Client: The target is the bacterial Phage-Barnase-EndoU-ColicinE5/D-RelE like nuclease 3 domain-containing protein.

Target sequence: MSQKYYLEAATPLGKKIHTTKSYWNYIVNRKHPEIKNQKHKAIETLTNPDTIKQSQVDEKVFLYYQKITDKYFCIVAKHLDVNGYIVTAYITKKLAKGKIIWQSQAKLSYSRQKRYNFFTNPV

Starting minibinder sequence: MEELTPEQLKELAFASLIHLIANGEIDKESMRREVKKFGPGASPENKEKYERVLNTSGFRPVDKFP

The predicted pose of the binder on its target:
Amino acid sequence: MSQKYYLEAATPLGKKIHTTKSYWNYIVNRKHPEIKNQKHKAIETLTNPDTIKQSQVDEKVFLYYQKITDKYFCIVAKHLDVNGYIVTAYITKKLAKGKIIWQSQAKLSYSRQKRYNFFTNPV
Amino acid sequence: MEELTPEQLKELAFASLIHLIANGEIDKESMRREVKKFGPGASPENKEKYERVLNTSGFRPVDKFP
Repeated sequence: MSQKYYLEAATPLGKKIHTTKSYWNYIVNRKHPEIKNQKHKAIETLTNPDTIKQSQVDEKVFLYYQKITDKYFCIVAKHLDVNGYIVTAYITKKLAKGKIIWQSQAKLSYSRQKRYNFFTNPV
Repeated sequence: MEELTPEQLKELAFASLIHLIANGEIDKESMRREVKKFGPGASPENKEKYERVLNTSGFRPVDKFP
């Protein structure tokens, strides 16, 4: 029970997303070798994403994005009742199409601060 | 739920492929290889999702299940 999952992380949507070592290795070895040794980035992307989008393919699938320099780390996860599992992961230059259902407060606060300073900037 | 059975792996791998296609994260040659490998045993639900994703992505009918 204690160490059944190679990776498990709680997300802002209240789900515990997990994967096994064999499936993580499958993703790495067959599809996205660029994420090799990036377990910590996968955990960080699930725990502190910049943006979460709902998949256009499956209403229970969500795309967790975190920006890294000029690219994004993406975790595609299927949500279940209280947990979920990783479907795939990759690094990409763009966000997929889909409804944004969550954004980080740091990103929102920065946008508000910029607009607020514009309106309240005294001479 | 430590390890996936071979059947669970095939189903999850096909689900993964569907999302890679939908998100523009796979090339056609890789897609065709993965469909050949994981498509025959896919659930009816995932086969339907695959067809829907191909139709919305503008792929020709020849790119569907062989």

Consultant: All structures and effects discussed here come from computation, with no experimental measurement behind them.

Client: What happens with E2D, L17I and L20Y together?

Consultant: The mutant ranks far worse than the parent sequence. Tyr20 keeps leucine's packing on the target's Lys31, Thr88 and Tyr90 and adds hydrogen bonds to His32 and Thr88. Asp2 bonds to the target's Ser22, while Ile17 stays off the interface. However, the binder's Glu3, Ser16 and His19 lose their hydrogen bonds to Ser22, Thr88 and Ser55, respectively. The larger ring may disturb its neighbours, though no mutation can be singled out.

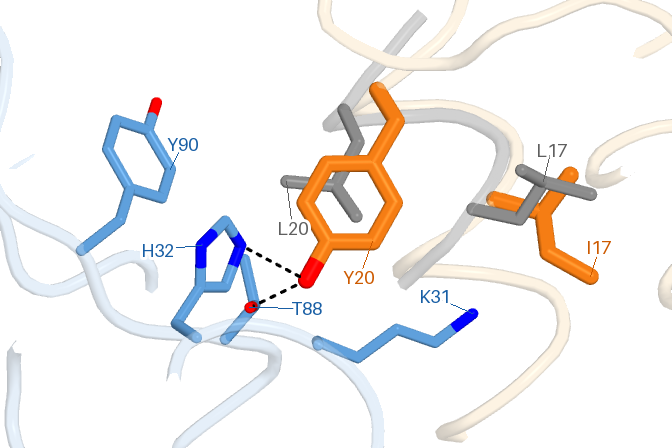
L20Y and L17I near target Lys31, His32, Thr88 and Tyr90, with old side chains gray, new ones orange and target residues blue. The close-ups each come from a single predicted structure, whose polar contacts are dashed; a bond that most other predictions lack is treated as absent in the text.

Client: And L20I alone?

Consultant: It scores below the parent sequence. At this site in the binder's first helix, isoleucine still packs on the target's Thr88 and Tyr90 but no longer reaches Lys31. Branching closer to the backbone probably gives a poorer fit.

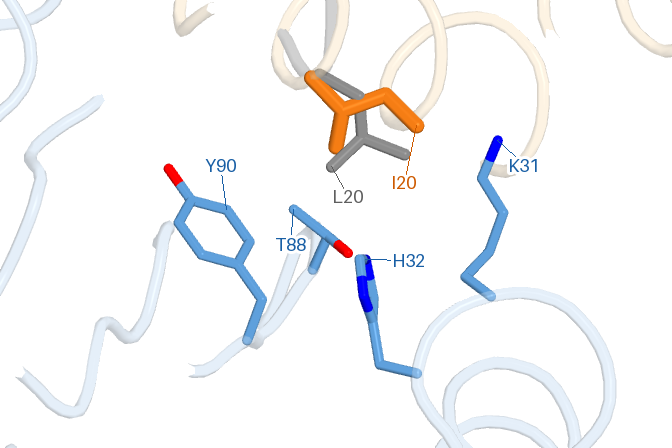
L20I with target Lys31, His32, Thr88 and Tyr90.

Client: How about L20Y with E3R and E25I?

Consultant: That combination is expected to reduce affinity. In the binder's loops, Arg3 loses the hydrogen bond to target Ser22, and Ile25 keeps its packing on Tyr90 but cannot bond to Thr92. Tyr20 again bonds to the target's His32 and Thr88, the pose shifts, and the binder's Ser16 and His19 lose the same bonds as before. That repetition suggests tyrosine makes its contacts at their expense.

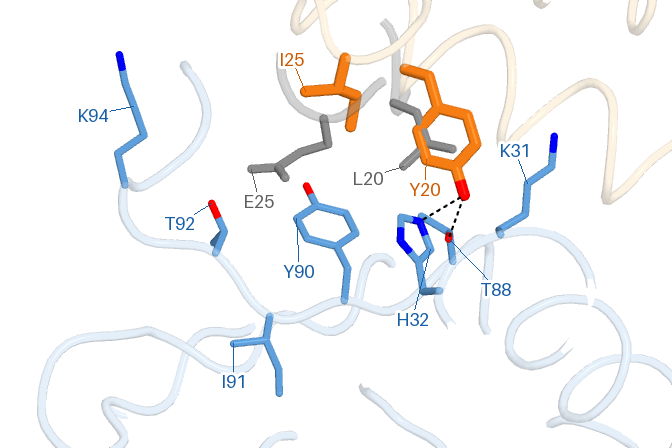
L20Y and E25I with target Lys31, His32, Thr88, Tyr90 and Thr92.

Client: What do E2S, H19L and K49L do?

Consultant: They rank much worse, and the binder can no longer be placed reliably. In the parent sequence, Glu2 only grazes the target, but His19 packs on its Val57, Val61 and Val76 and bonds to Ser55. Lys49, in the third helix, forms a salt bridge with target Asp58. Leucines can supply neither polar interaction, which may contribute.

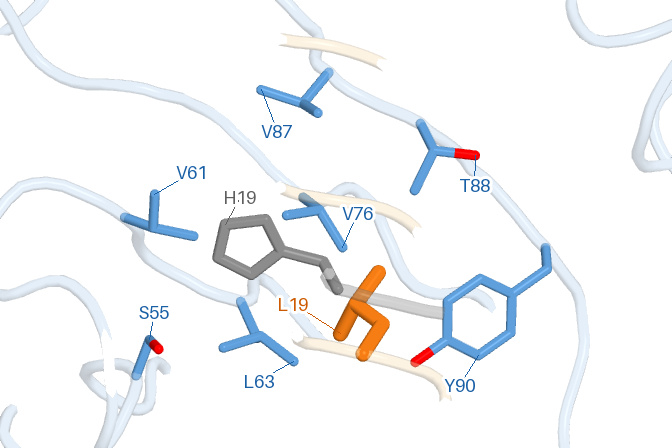
H19L with target Ser55, Val61, Val76 and Val87.

Client: What about A22I?

Consultant: It ranks worse. The binder's Ala22, late in the first helix, just brushes target Val57, and isoleucine just brushes Gln56 instead. The extra bulk finds no real packing, but the contacts don't explain the decline.

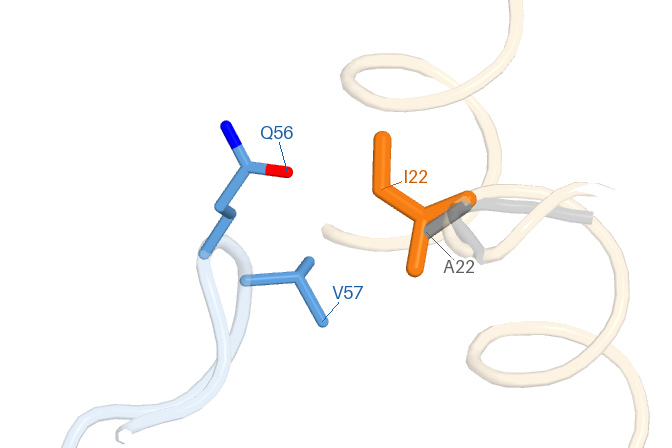
A22I beside target Gln56 and Val57.

Client: How does the mutant with E2I, L9F and E25Q fare?

Consultant: It is expected to enhance affinity and becomes the parent sequence. Ile2 packs on the target's Lys4 and Tyr5 and makes a backbone-to-backbone hydrogen bond with Lys4, where glutamate hardly made contact. In the first helix, Phe9 extends leucine's contact with target Tyr23 to Ser22 and Tyr26, so an aromatic ring seems to suit these tyrosines. Gln25 preserves the Tyr90 packing and Thr92 bond without the charge. The binder's Glu3 also gains hydrogen bonds, while His19 loses its bond to Ser55. The credit belongs to the set.

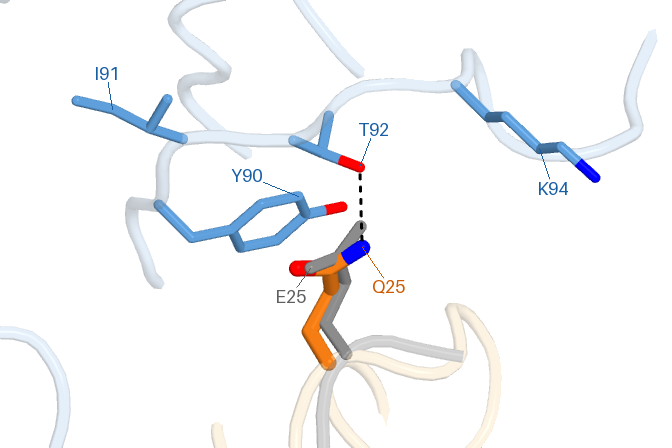
E25Q with target Tyr90, Ile91, Thr92 and Lys94.

Client: From there, what about I2Y, F9M and F38W?

Consultant: This mutant scores below the new parent sequence. Tyr2 gives up isoleucine's packing and backbone bond, and Met9 keeps the target's Tyr23 and Tyr26 but loses Ser22. In the second helix, Trp38 adds a hydrogen bond to the existing packing on target Tyr26, apparently too little to compensate.

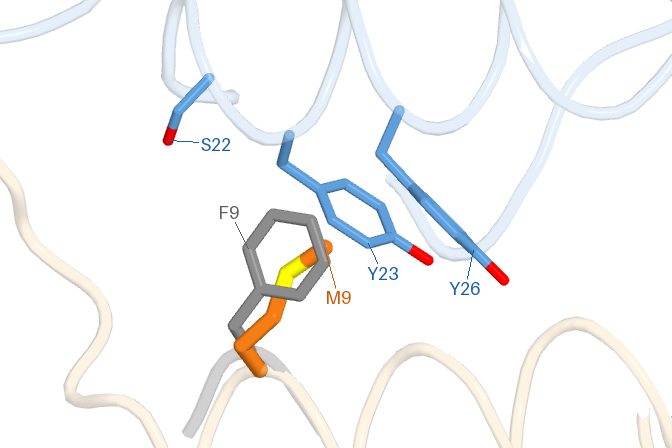
F9M with target Ser22, Tyr23 and Tyr26.

Client: And I18Q, D27Y and V53A?

Consultant: Predicted affinity falls sharply, with no dependable binding arrangement. In the parent sequence, Val53 packs on the target's Val57, Ile18 lightly touches it, and Asp27 forms a salt bridge with target Lys31. Removing both hydrophobic bulk and a charge pair could explain it, as could a disturbed binder fold.

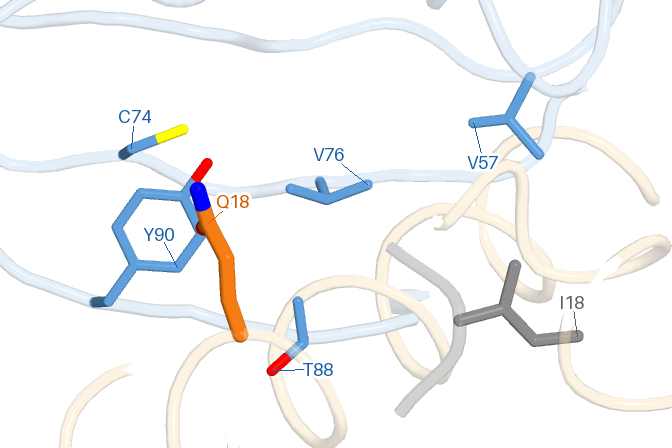
I18Q laid onto the parent sequence's pose, with target Val57, Val76, Thr88 and Tyr90.

Client: What does F38Y do?

Consultant: It ranks about level, so phenylalanine stays. Either ring packs on the target's Tyr26, and the added hydroxyl finds no hydrogen-bond partner across the interface.

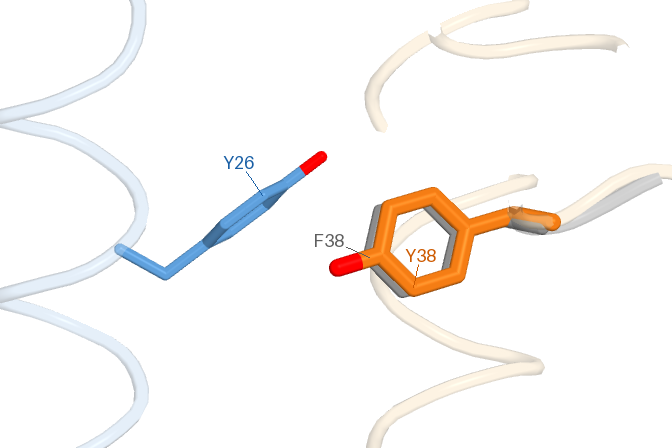
F38Y beside target Tyr26.

Client: And E34L?

Consultant: It scores above the parent sequence and is carried forward. Glu34, in the second helix, bonds to the target's Tyr26 and packs on Arg30, whereas leucine only skims Tyr26. The binder's Ser16 also loses bonds to Arg30 and the Val87 backbone, while Met1 and Ile2 gain packing on the target's Lys4 and Gln3. The local contacts don't account for the gain, though leucine may stabilize the helix or spare a charge from partial burial.

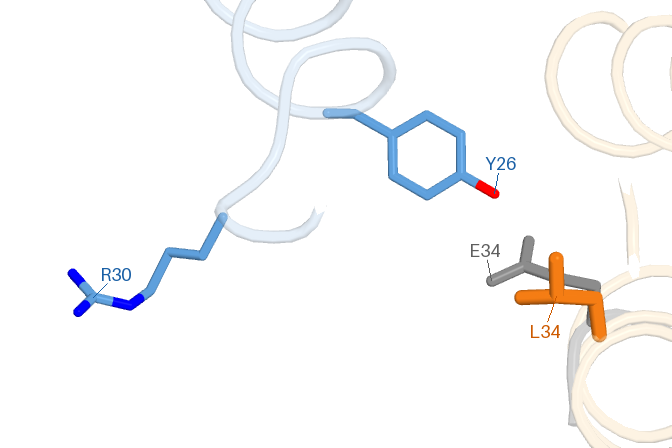
E34L with target Tyr26 and Arg30.

Client: What is the effect of S16T?

Consultant: It is expected to reduce affinity greatly, and the model finds no convincing pose. Ser16, midway along the first helix, packs on the target's Val87 and bonds to Thr88. Threonine keeps a hydroxyl but adds a methyl group, so the site probably has little spare room, or the branch sits poorly in the helix.

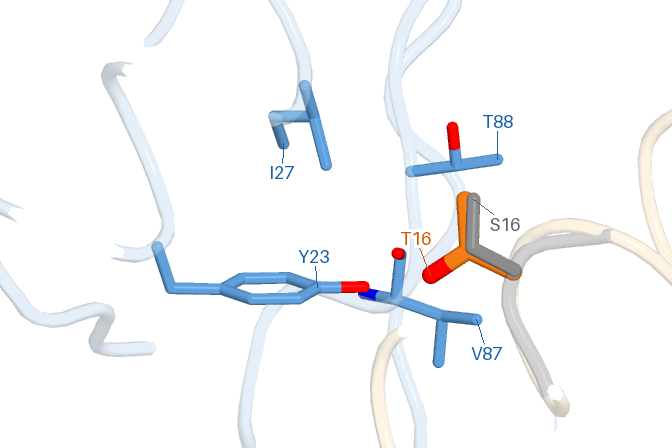
S16T overlaid on the parent sequence's pose, with target Tyr23, Ile27, Val87 and Thr88.

Client: How about F14L, M31I and K37E?

Consultant: The mutant scores far below the parent sequence, and its placement is uncertain. None of these three binder positions makes a steady target contact, so the interface offers no direct explanation. Phe14 and Met31 might help hold the binder's helices together.

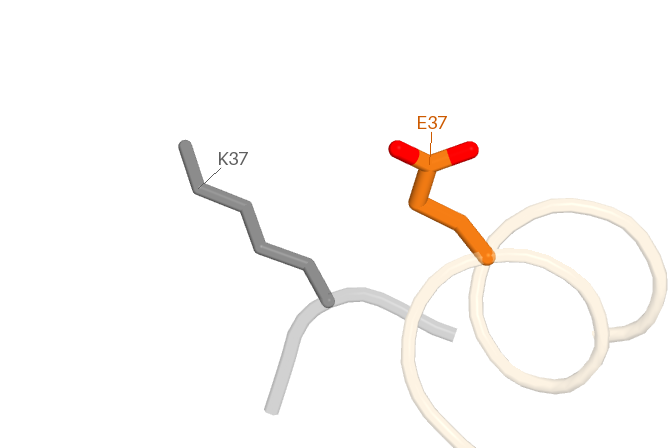
K37E laid onto the parent sequence's pose, with no target residue close enough to draw.

Client: What if K37E comes with H19M and L20D?

Consultant: Expected affinity is essentially unchanged, and the parent sequence is kept. Met19 covers the same target valines as histidine, Val57, Val61, Val76 and Val87. Asp20 trades packing on Tyr90 for a salt bridge with Lys31 and hydrogen bonds to His32 and Thr88, and Glu37 pairs with target Arg30. The binder's Ser16 loses its Thr88 bond but gains others. These exchanges may cancel out, and K37E evidently need not upset the pose.

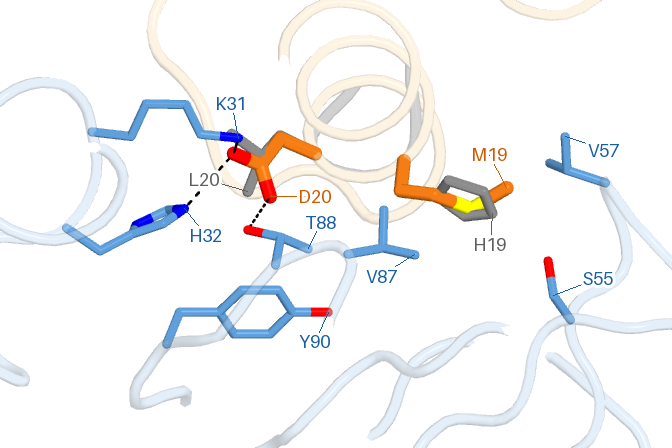
H19M and L20D with target Lys31, His32, Val57, Val87, Thr88 and Tyr90.

Client: What about E3L?

Consultant: It ranks worse. The binder's Glu3 hydrogen-bonds to both the side chain and backbone of target Ser22, while leucine makes no lasting contact. Met1 and Ile2 lose some packing too, suggesting that glutamate anchors the binder's N-terminal loop.

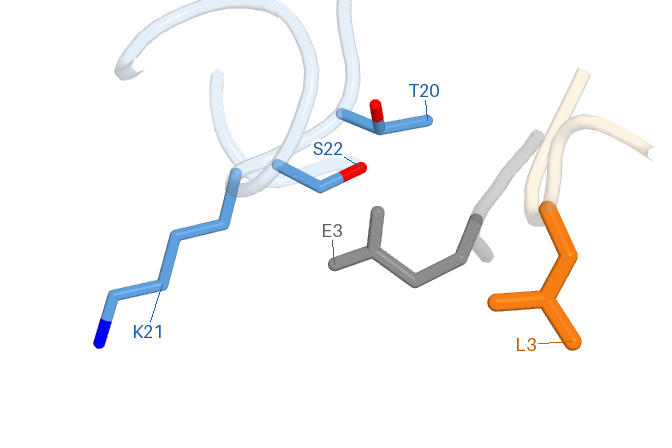
E3L with target Thr20, Lys21 and Ser22.

Client: And L20M, K49M and R52L?

Consultant: Together they rank far worse, leaving no trustworthy pose. Besides replacing the leucine that packs on target Thr88 and Tyr90, they remove Lys49's salt bridge to Asp58 and Arg52's hydrogen bond to the Val57 backbone. The third helix may need those polar links, although the effects can't be separated.

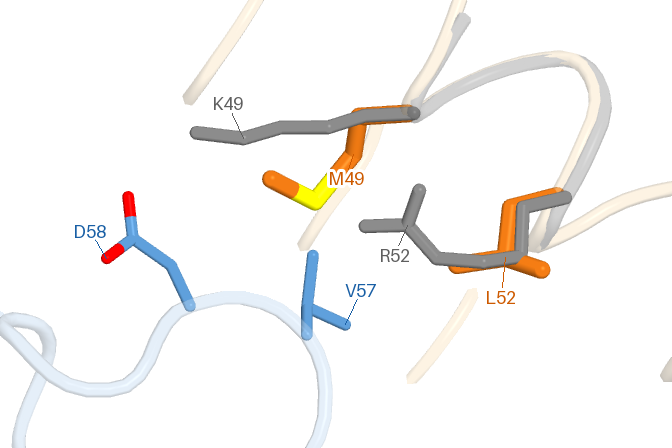
K49M and R52L placed on the parent sequence's pose, with target Val57 and Asp58.

Client: What happens with S16W, H19G and L20S?

Consultant: A large drop in affinity is predicted, and the binding position is unresolved. Tryptophan is probably too big for serine's place against target Val87 and Thr88. Glycine removes the side chain covering the target's valines and tends to loosen helices, while Ser20 offers little to pack on Tyr90.

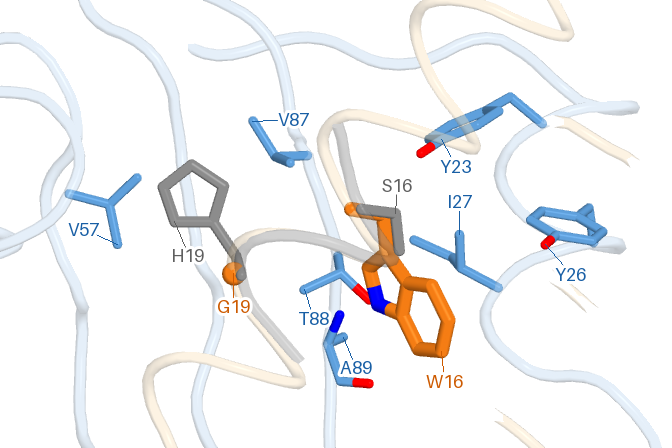
H19G and S16W overlaid on the parent sequence's pose, with target Tyr23, Tyr26, Val57, Val87 and Thr88.

Client: How do I2F, E3S and A15V compare?

Consultant: They score below the parent sequence. Of isoleucine's contacts, Phe2 keeps only the packing on target Lys4, and the shorter Ser3 makes neither of the bonds to Ser22. Val15, like alanine, scarcely meets target Val87. A looser N-terminal loop is the likeliest cause.

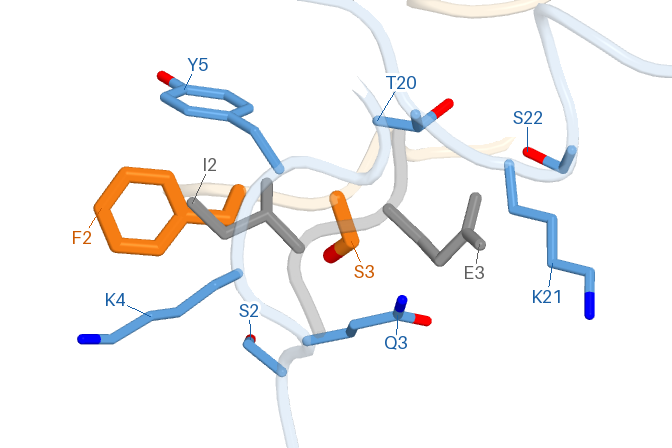
I2F and E3S with target Gln3, Lys4, Tyr5, Thr20 and Ser22.

Client: And I2K, E11D and H19E?

Consultant: This mutant ranks worse. Lys2 loses isoleucine's hold on the target, and position 11 stays off the interface. Glu19 gains a hydrogen bond to target Ser55 and keeps Val61 and Val76, but loses Val57 and Val87. A charge is probably a poor match for that hydrophobic patch.

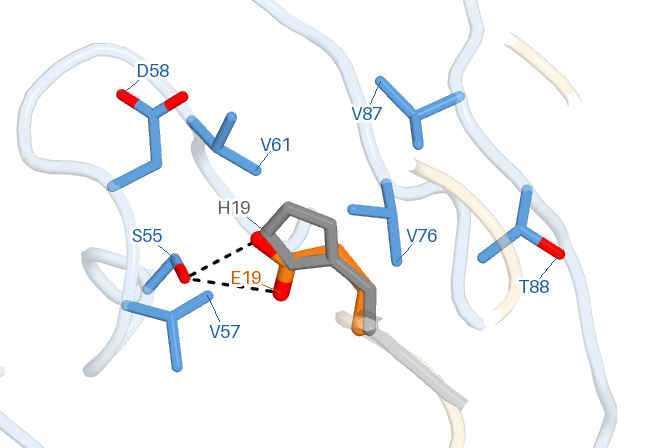
H19E with target Ser55, Val57, Val61, Val76 and Val87.

Client: Which design is best overall?

Consultant: The one carrying E2I, L9F, E25Q and E34L. It ranks far better than the starting design, and its interface is predicted with confidence.

Final sequence: MIELTPEQFKELAFASLIHLIANGQIDKESMRRLVKKFGPGASPENKEKYERVLNTSGFRPVDKFP

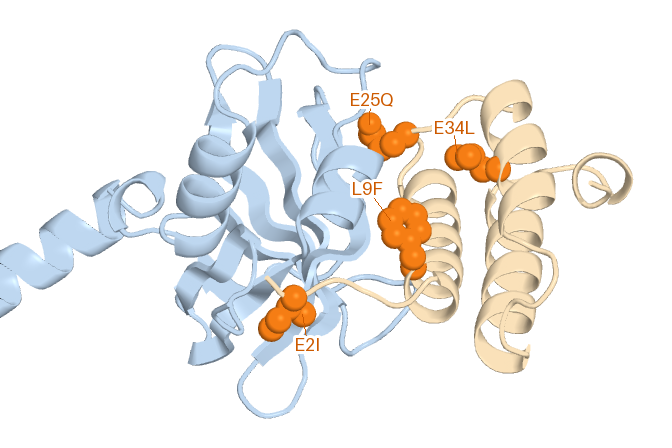
The whole final complex, with the target pale blue, the binder pale orange and side chains that differ from the start as orange spheres.

Client: So what does this target want from a binder?

Consultant: The predictions favor a first helix with small Ser16 against the target's Val87 and Thr88, uncharged histidine or perhaps methionine at 19 over its valines, and Leu20 on Thr88 and Tyr90. The binder's Phe9, Leu12 and an aromatic ring at 38 cover the target's Tyr23 and Tyr26, with leucine preferred to glutamate at nearby position 34.

Around that core, they favor Ile2 along the target's N-terminal stretch, Glu3 bonding to Ser22, and polar Asn23 and Gln25 bonding to Tyr90 and Thr92. They also support keeping the binder's Lys49, Arg52 and Val53 at the target's Val57 and Asp58, though those positions change only in combinations.

The clearest things to avoid are extra bulk at binder position 16, isoleucine at 20 or 22, and leucine at 3. Combined mutants also argue against tyrosine at 20, aromatic or charged residues at 2, and assuming that residues away from the interface are free to change.